Client: The target is ferritin from Agarivorans: MRFNQLNLLLEHFVSCREAMQAMYRRLELNADSERVRMLLNYLQHQERENAAHLQAFISQAKPELLDTWTDIRLEQDLLDKVAKLSKPADMTSDDVGSLALELSEQSLGLLRLAKDELTMLGARQFLANLIEHQEKRQQQMVHATHRLDDI

The starting minibinder is: SDDKEFYAMYKIFKKAKTENELEEVVKELLKEAEGEDEEEAEKIEKRIPYFADMFQKEIELNQQ

This is the structural model for those sequences.
Amino acid sequence: MRFNQLNLLLEHFVSCREAMQAMYRRLELNADSERVRMLLNYLQHQERENAAHLQAFISQAKPELLDTWTDIRLEQDLLDKVAKLSKPADMTSDDVGSLALELSEQSLGLLRLAKDELTMLGARQFLANLIEHQEKRQQQMVHATHRLDDI
Amino acid sequence: SDDKEFYAMYKIFKKAKTENELEEVVKELLKEAEGEDEEEAEKIEKRIPYFADMFQKEIELNQQ
Repeated sequence: MRFNQLNLLLEHFVSCREAMQAMYRRLELNADSERVRMLLNYLQHQERENAAHLQAFISQAKPELLDTWTDIRLEQDLLDKVAKLSKPADMTSDDVGSLALELSEQSLGLLRLAKDELTMLGARQFLANLIEHQEKRQQQMVHATHRLDDI
Repeated sequence: SDDKEFYAMYKIFKKAKTENELEEVVKELLKEAEGEDEEEAEKIEKRIPYFADMFQKEIELNQQ
């Protein structure tokens, strides 16, 4: 996929988060374990908040920053991967944690690639701030999905 | 079952949107634990810090 404006790139990442939310909802409806369903509900909530934060981040950005010309190519289609994703009803809490980390790392990896292709310092700093916030949210998500078996 | 009780506690904590609401949820659940037998009270008291930390961190991250 090619992105010729920063706002189009950012809107793509909003769509990825919304797709993850829908995917976790689909997995929750199919899962057997109540604790797995709770984790999938938590992840739905986190992706809703991720999308909302990104939209707020975009709405607070200066218009000239959002209109920054880009030549960014992302070769992985995270949106399509998430749309096709399926898991068995007997998935474990460890399976949920591993999936969530994998998808979160893939999203961050794409953001880091996009940041590295930007030449304007203002645009690079904008993505750096976004990446830092999403790294903090990932750390909390990993912590929350850990050690469920002990309580 | 026990797993249903675990998810029920998550739902209670999820409704708390502010630190004050979170504190009230913790107080109410600790009071419920006092009315339970030792085994059930231990489960409740063990789970409260987990969910309280989860939603406290959420509130903090949403302020950034």

Where does it sit?

Consultant: Its helices 1 and 3 lie on a mostly helical site. Target M38, Y42, L148 and I151 offer nonpolar surface, bordered by polar residues such as E34, R35, N41, H45, R137, Q140 and R147. Nothing here is measured in a lab; structures and outcomes alike are computed. Mutations always refer to the binder, and the best design so far is the incumbent.

Client: Take Y7N, K57Q, E58V and N62E. Y7 rests on target E34, R37 and M38, K57 on Q140, while E58 hydrogen-bonds to H45 and Q46, and N62 to R137. True or false: predicted binding weakens.

Consultant: True, greatly. N7 only hydrogen-bonds to target E34, and the other new residues make little contact. Loosening both helices at once probably explains it.

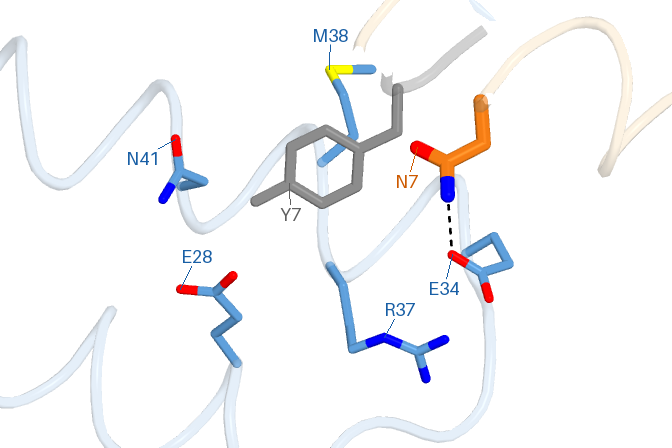
Y7N near target E34, R37 and M38, with the old side chain gray, the new orange and target residues blue. In every panel, a dashed line is a polar contact in that particular model; the text counts only contacts that most of the models share.

Client: Next, D2S, D3N, K46Q and Q64H. Both aspartates pair with target R35, K46 touches D150 and I151, and Q64 grazes H53. Is modelled binding more or less avid?

Consultant: Less avid, it seems. Both salt bridges vanish and Q46 hardly reaches target I151, so weaker attachment at this edge may be responsible.

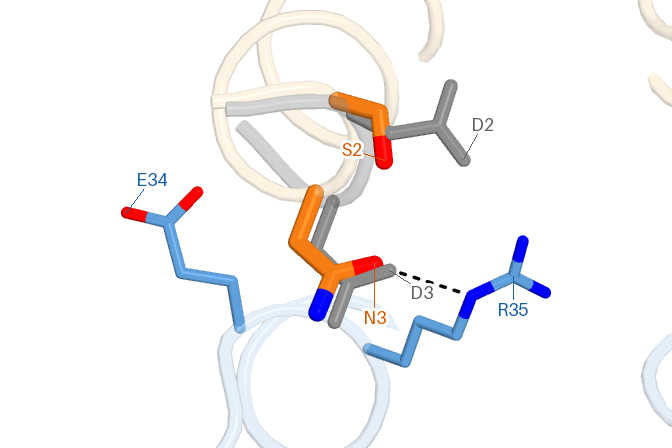
D3N and D2S beside target E34 and R35.

Client: Judge K14L, E24K, Y50A and M54I. K14 hydrogen-bonds to target N41, Y50 touches A144, L148 and I151, M54 meets Y42, and E24 has no partner. Does predicted binding drop?

Consultant: No, it climbs, making this the incumbent. L14 lies against target H45, A50 against R147 and I151, and I54 spans Y42, A144 and L148. A smaller residue 50 may let the branched isoleucine settle onto that nonpolar patch, though no mutation is isolated.

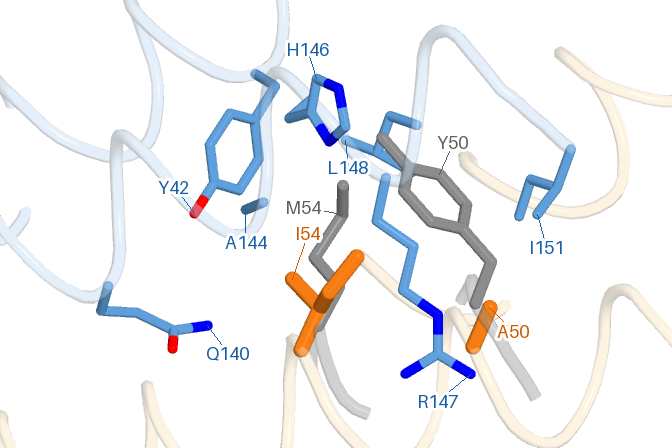
Y50A and M54I among target Y42, A144, R147, L148 and I151.

Client: Classify D3R, R47M, A50Q and K57T. D3 pairs with target R35, R47 and A50 touch I151, and K57 meets Q140. Is the expected effect on affinity enhancing, neutral or detrimental?

Consultant: Neutral, so the incumbent stays. R3 puts like charge near target R35, but M47 and T57 retain packing and Q50 hydrogen-bonds to R147. D3's salt bridge looks dispensable, or its loss is offset.

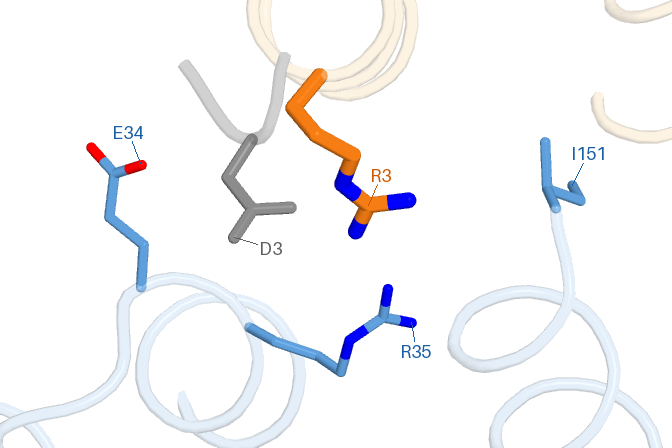
D3R near target E34 and R35.

Client: Consider S1A, Y10K, A50V and Q64D. Y10 lies across target M38, N41 and Y42, A50 meets R147 and I151, Q64 bonds to H53, and S1 is free. Is predicted strength sacrificed?

Consultant: Yes, heavily. V50 keeps its partners, but K10 retains only a hydrogen bond to target N41. I suspect the missing ring, since a flexible, charged lysine covers nonpolar surface poorly.

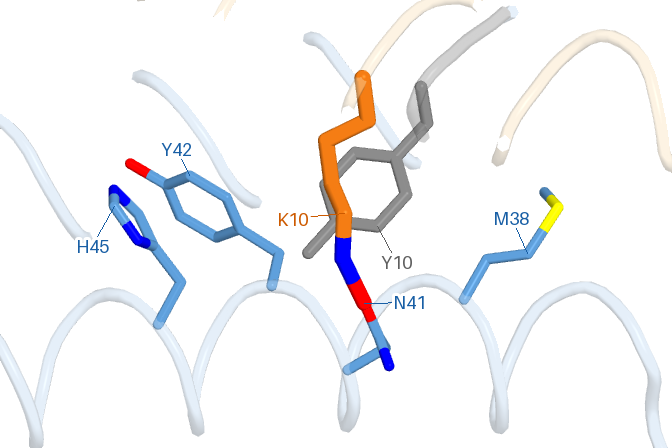
Y10K beside target M38, N41 and Y42.

Client: Now K4R, R47K, F55Y and E58Q. K4 touches target E34, R47 meets I151, F55 grazes H45, and E58 bonds to H45 and Q46. True or false: modelled binding loosens.

Consultant: True, by a wide margin. The binder shifts, R4, K47 and Y55 have no lasting partners, and Q58 moves to target Q140 and H143. Even conservative mutations can apparently unseat it together.

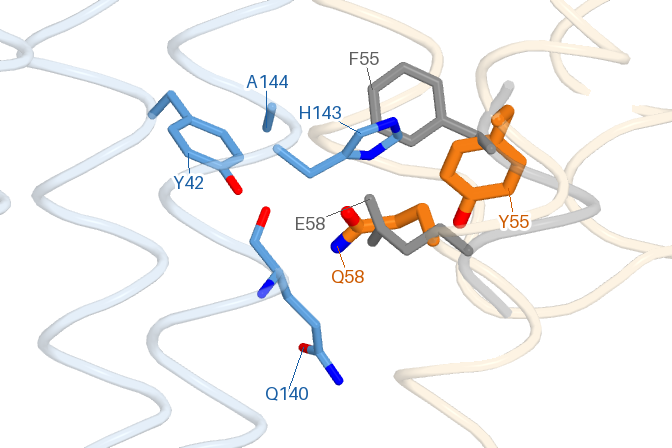
E58Q and F55Y near target Y42, Q140 and H143, with the old binder laid onto the new pose.

Client: Then F6Y, K17H, D53Y and K57E. F6 sits among target R35, M38, L148 and I151, K17 brushes H45, D53 pairs with R147, and K57 meets Q140. More or less avid, as predicted?

Consultant: Less avid, apparently. Y6 and E57 gain hydrogen bonds to target L148 and H143, but Y53 gives up the salt bridge. That loss, or a hydroxyl in greasy surroundings, could outweigh them.

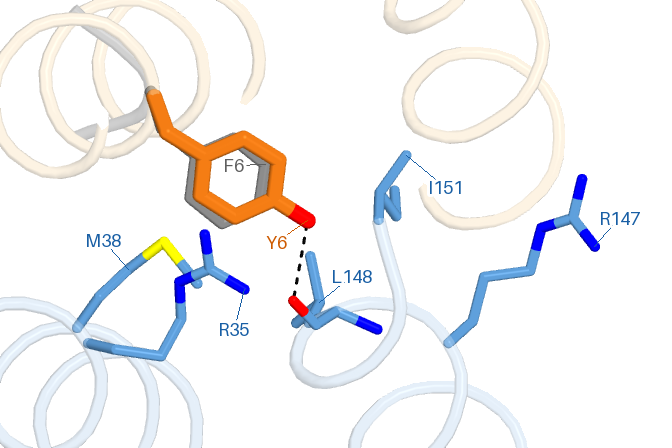
F6Y among target R35, M38, L148 and I151.

Client: Judge E28A with E58D. Binder E28 has no steady partner, while E58 bonds to target H45 and Q46. Does computed binding fall?

Consultant: No, it rises, and both mutations carry forward. D58 hydrogen-bonds to target Y42, Q46 and Q140. The shorter acid plausibly fits this polar cluster better, although A28 might help indirectly by favoring a helix.

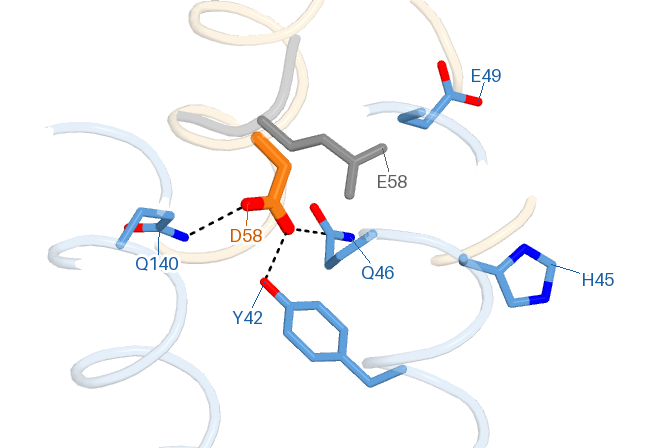
E58D among target Y42, H45, Q46 and Q140.

Client: Classify F6Y, M9I, L14P and R47F. F6 lies in its cleft by target M38, L14 touches H45, R47 is near R35, and M9 is free. What is the predicted effect?

Consultant: Strongly detrimental. Y6 loses target L148, F47 reaches I151, and P14 scarcely touches N41 and H45. Proline lacks the backbone hydrogen a helix needs, making it a likely suspect.

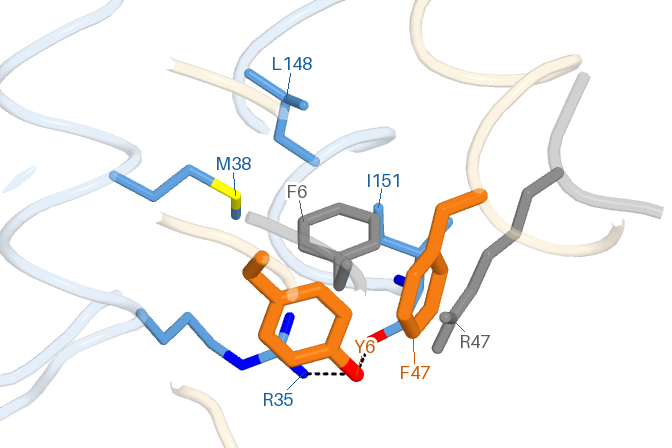
F6Y and R47F near target R35, M38, L148 and I151.

Client: Take Y7M, Y10M, D58L and Q64Y. Both tyrosines cover target M38, D58 bonds to Y42, Q46 and Q140, and Q64 brushes H53. Do they cost predicted strength?

Consultant: Yes, a great deal, and no reliable placement emerges. I can only infer that removing both rings and the acid leaves too little to position the binder.

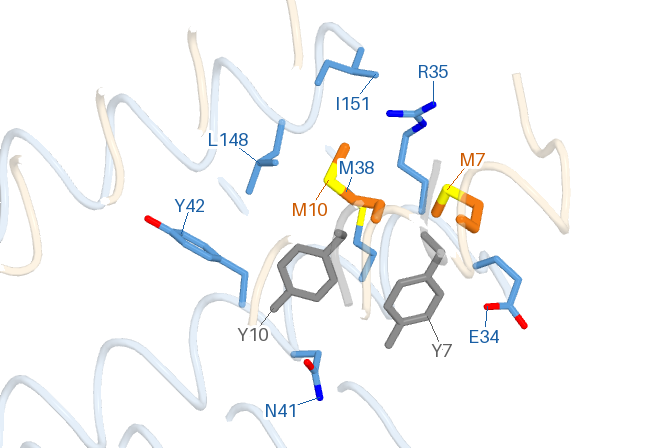
Y10M and Y7M near target E34, M38, N41 and Y42.

Client: Next, Y7W, I54V, F55N and K57I. Y7 touches target E34 and M38, I54 spans Y42 to L148, F55 meets Y42, and K57 meets Q140. True or false: expected binding is weaker.

Consultant: True, much weaker, with the docking too uncertain to read. Tryptophan may crowd its spot, while valine and asparagine offer target Y42 less nonpolar surface.

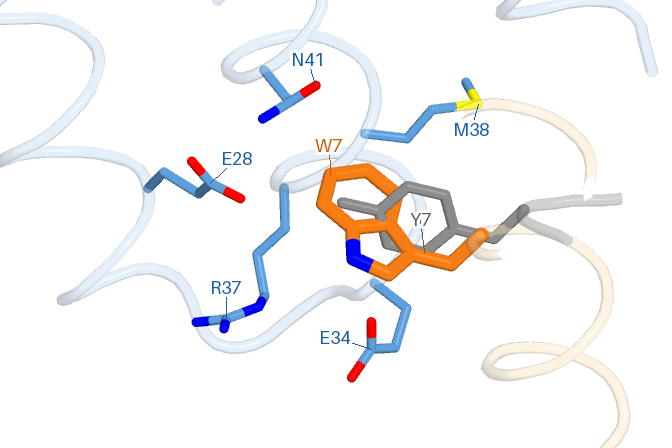
Y7W near target E34, R37 and M38.

Client: Consider F51Y, D58A, L61M and N62D. F51 touches target L148 and I151, D58 bonds around Q46, L61 rests on K136, R137 and Q140, and N62 bonds to R137. Does modelled avidity rise or fall?

Consultant: It falls steeply, and the binder finds no convincing position. Alanine cannot make D58's side-chain hydrogen bonds, but any of these mutations could contribute.

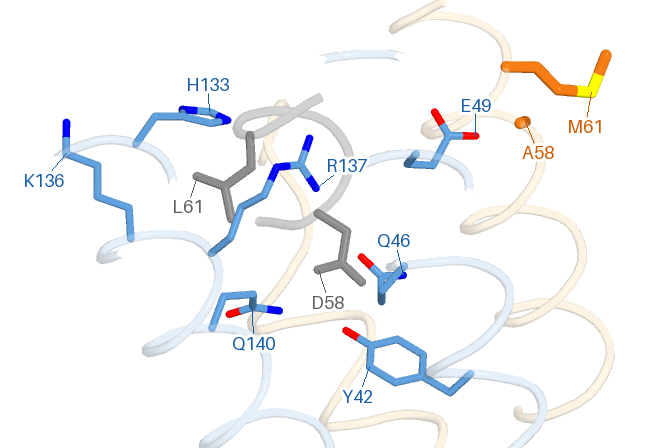
L61M and D58A near target Y42, R137 and Q140, with the variant laid onto the earlier pose.

Client: Judge E5L, E39K, P49E and Q56G. None of the old residues steadily touches the target. Does predicted binding drop?

Consultant: No, it climbs, giving a new incumbent. Binder E49 just grazes target R147, so the mutations' own contacts explain little. Removing proline may steady helix 3; elsewhere, D53 regains its salt bridge to R147 and Y7 bonds to N41.

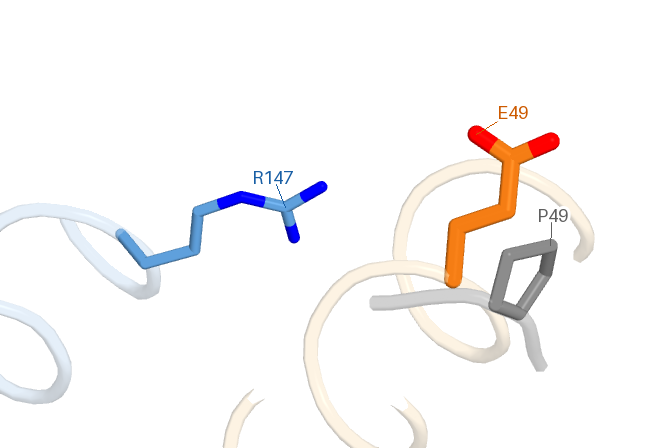
P49E beside target R147.

Client: Classify K4R, Y10F, I54W and N62Y. K4 touches target E34, Y10 hydrogen-bonds to N41 and Y42, I54 sits against A144 and L148, and N62 bonds to H53. What happens to predicted affinity?

Consultant: The effect is severely detrimental, leaving no trustworthy arrangement. Phenylalanine lacks tyrosine's hydrogen-bonding hydroxyl, and tryptophan may overfill the space at 54.

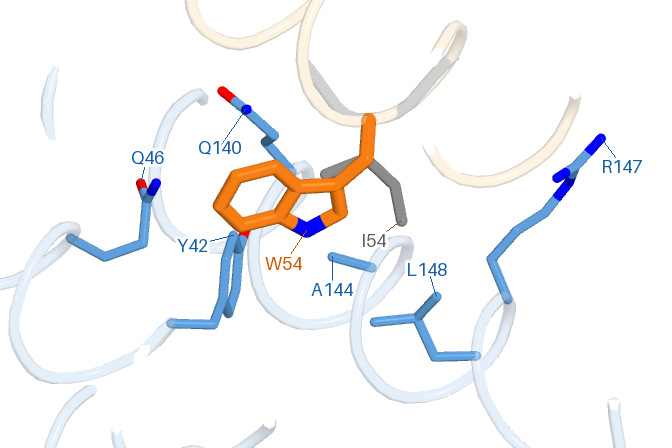
I54W near target Y42, A144 and L148, with the variant laid onto the earlier pose.

Client: Now D2W, F6D, Y7D and L61E. D2 brushes target R35, F6 and Y7 cover M38, and L61 rests on K136, R137 and Q140. Is modelled strength sacrificed?

Consultant: Yes, substantially. D6 and E61 form salt bridges with target R35 and R137, but most of the packing at 6, 7 and 61 disappears. Exposed charge pairs probably cannot replace that buried surface.

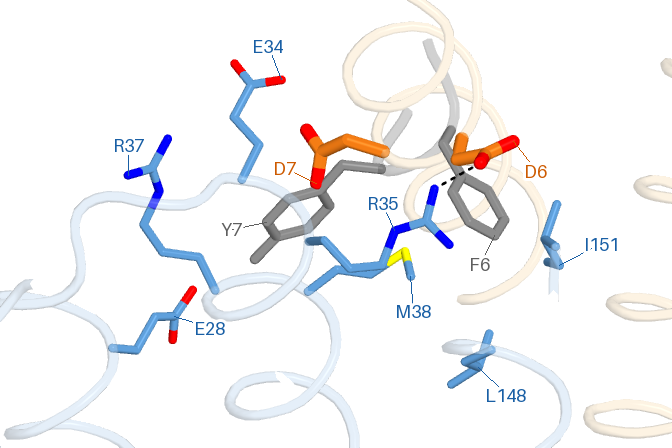
F6D and Y7D near target R35, M38 and L148.

Client: Take F6I, Y7R, L14Q and A50G. F6 and Y7 cover target M38, Y7 also bonds to target E28, L14 meets H45, and A50 meets R147. True or false: predicted binding slackens.

Consultant: False; it is roughly equal, and the incumbent stands. I6 still touches target M38 and I151, R7 reaches M38 while pairing with target E28, and Q14 bonds to N41 and H45. These replacements seem to preserve enough of the old roles.

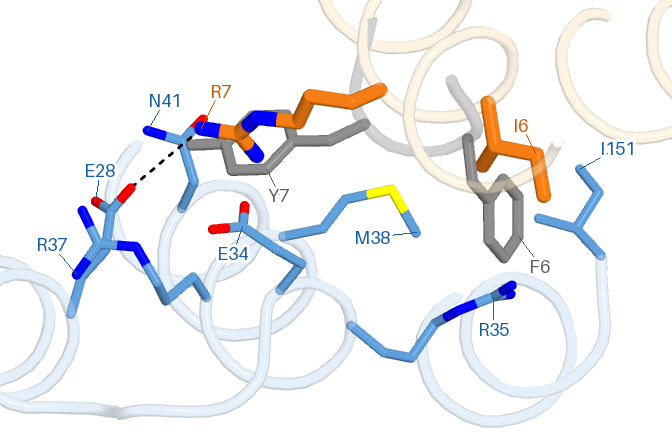
Y7R and F6I near target E28, M38 and I151.

Client: Then L29F and R47F. L29 has no target partner, while R47 touches I151 and lies near the like-charged R35. More or less avid in the prediction?

Consultant: Apparently neither, so neither mutation is kept. F47 still leans on target I151. Relief from repulsion may balance the lost hydrogen bond to that residue's backbone.

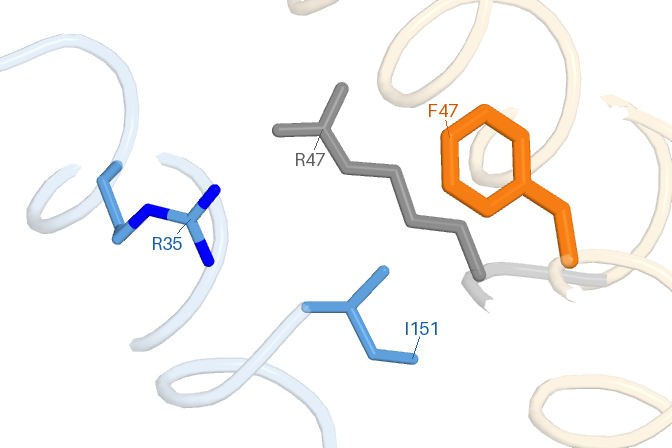
R47F near target R35 and I151.

Client: Judge I12V and A41S, both without steady target contacts. Does expected binding decline?

Consultant: No, it holds steady, and the incumbent remains. Neither new residue engages the target, and the fold presumably tolerates such small changes.

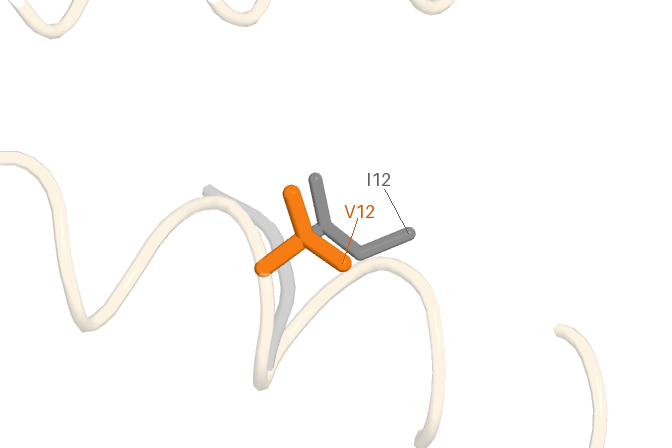
I12V, with no target residue close enough to draw.

Client: Classify Y7E, E49M, A50V and D58F. Y7 covers target E34, R37 and M38, binder E49 and A50 sit by R147, and D58 now pairs with R137. What is the computed effect on affinity?

Consultant: Detrimental. E7 brings negative charge near target E34, and F58 trades the salt bridge for packing against target H45, Q46 and E49. Both charge changes look unfavorable, though their shares are unknown.

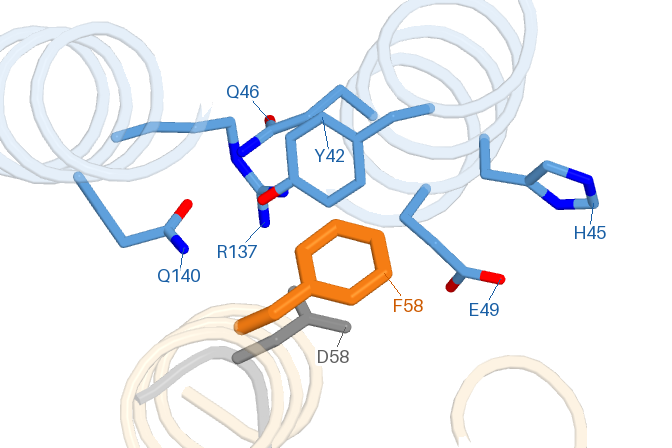
D58F near target H45, Q46, E49 and R137.

Client: Which design is best overall?

Consultant: The one combining K14L, E24K, Y50A and M54I, then E28A and E58D, then E5L, E39K, P49E and Q56G. It has a confident interface and is predicted to bind far better than the start: SDDKLFYAMYKIFLKAKTENELEKVVKALLKEAEGEDEKEAEKIEKRIEAFADIFGKDIELNQQ

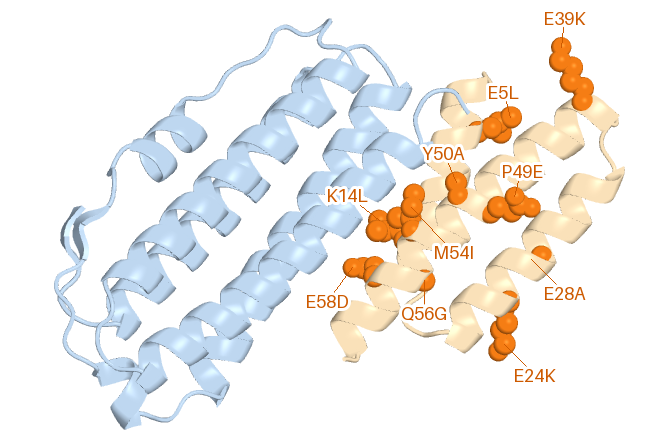
The final complex, target pale blue and binder pale orange, with changed side chains as orange spheres.

Client: What does this target want from a binder?

Consultant: The predictions favor nonpolar cover over target M38, Y42, L148 and I151, edged with polar contacts. On binder helix 1, that means phenylalanine or isoleucine at 6, tyrosine or arginine at 7, and tyrosine at 10, where every replacement accompanies a large predicted loss. Leucine or glutamine serves at 14.

On helix 3, they favor F51, isoleucine at 54 with a small residue at 50, and leucine at 61. Aspartate suits 53, facing target R147, and 58, near Y42, Q140 and R137. Position 47 is more forgiving.

They disfavor acids at 6, 7 and 61, nonpolar residues at 58, tryptophan at 7 or 54, and proline within the contacting helices. Because the mutations come in groups, each single-position preference remains an inference.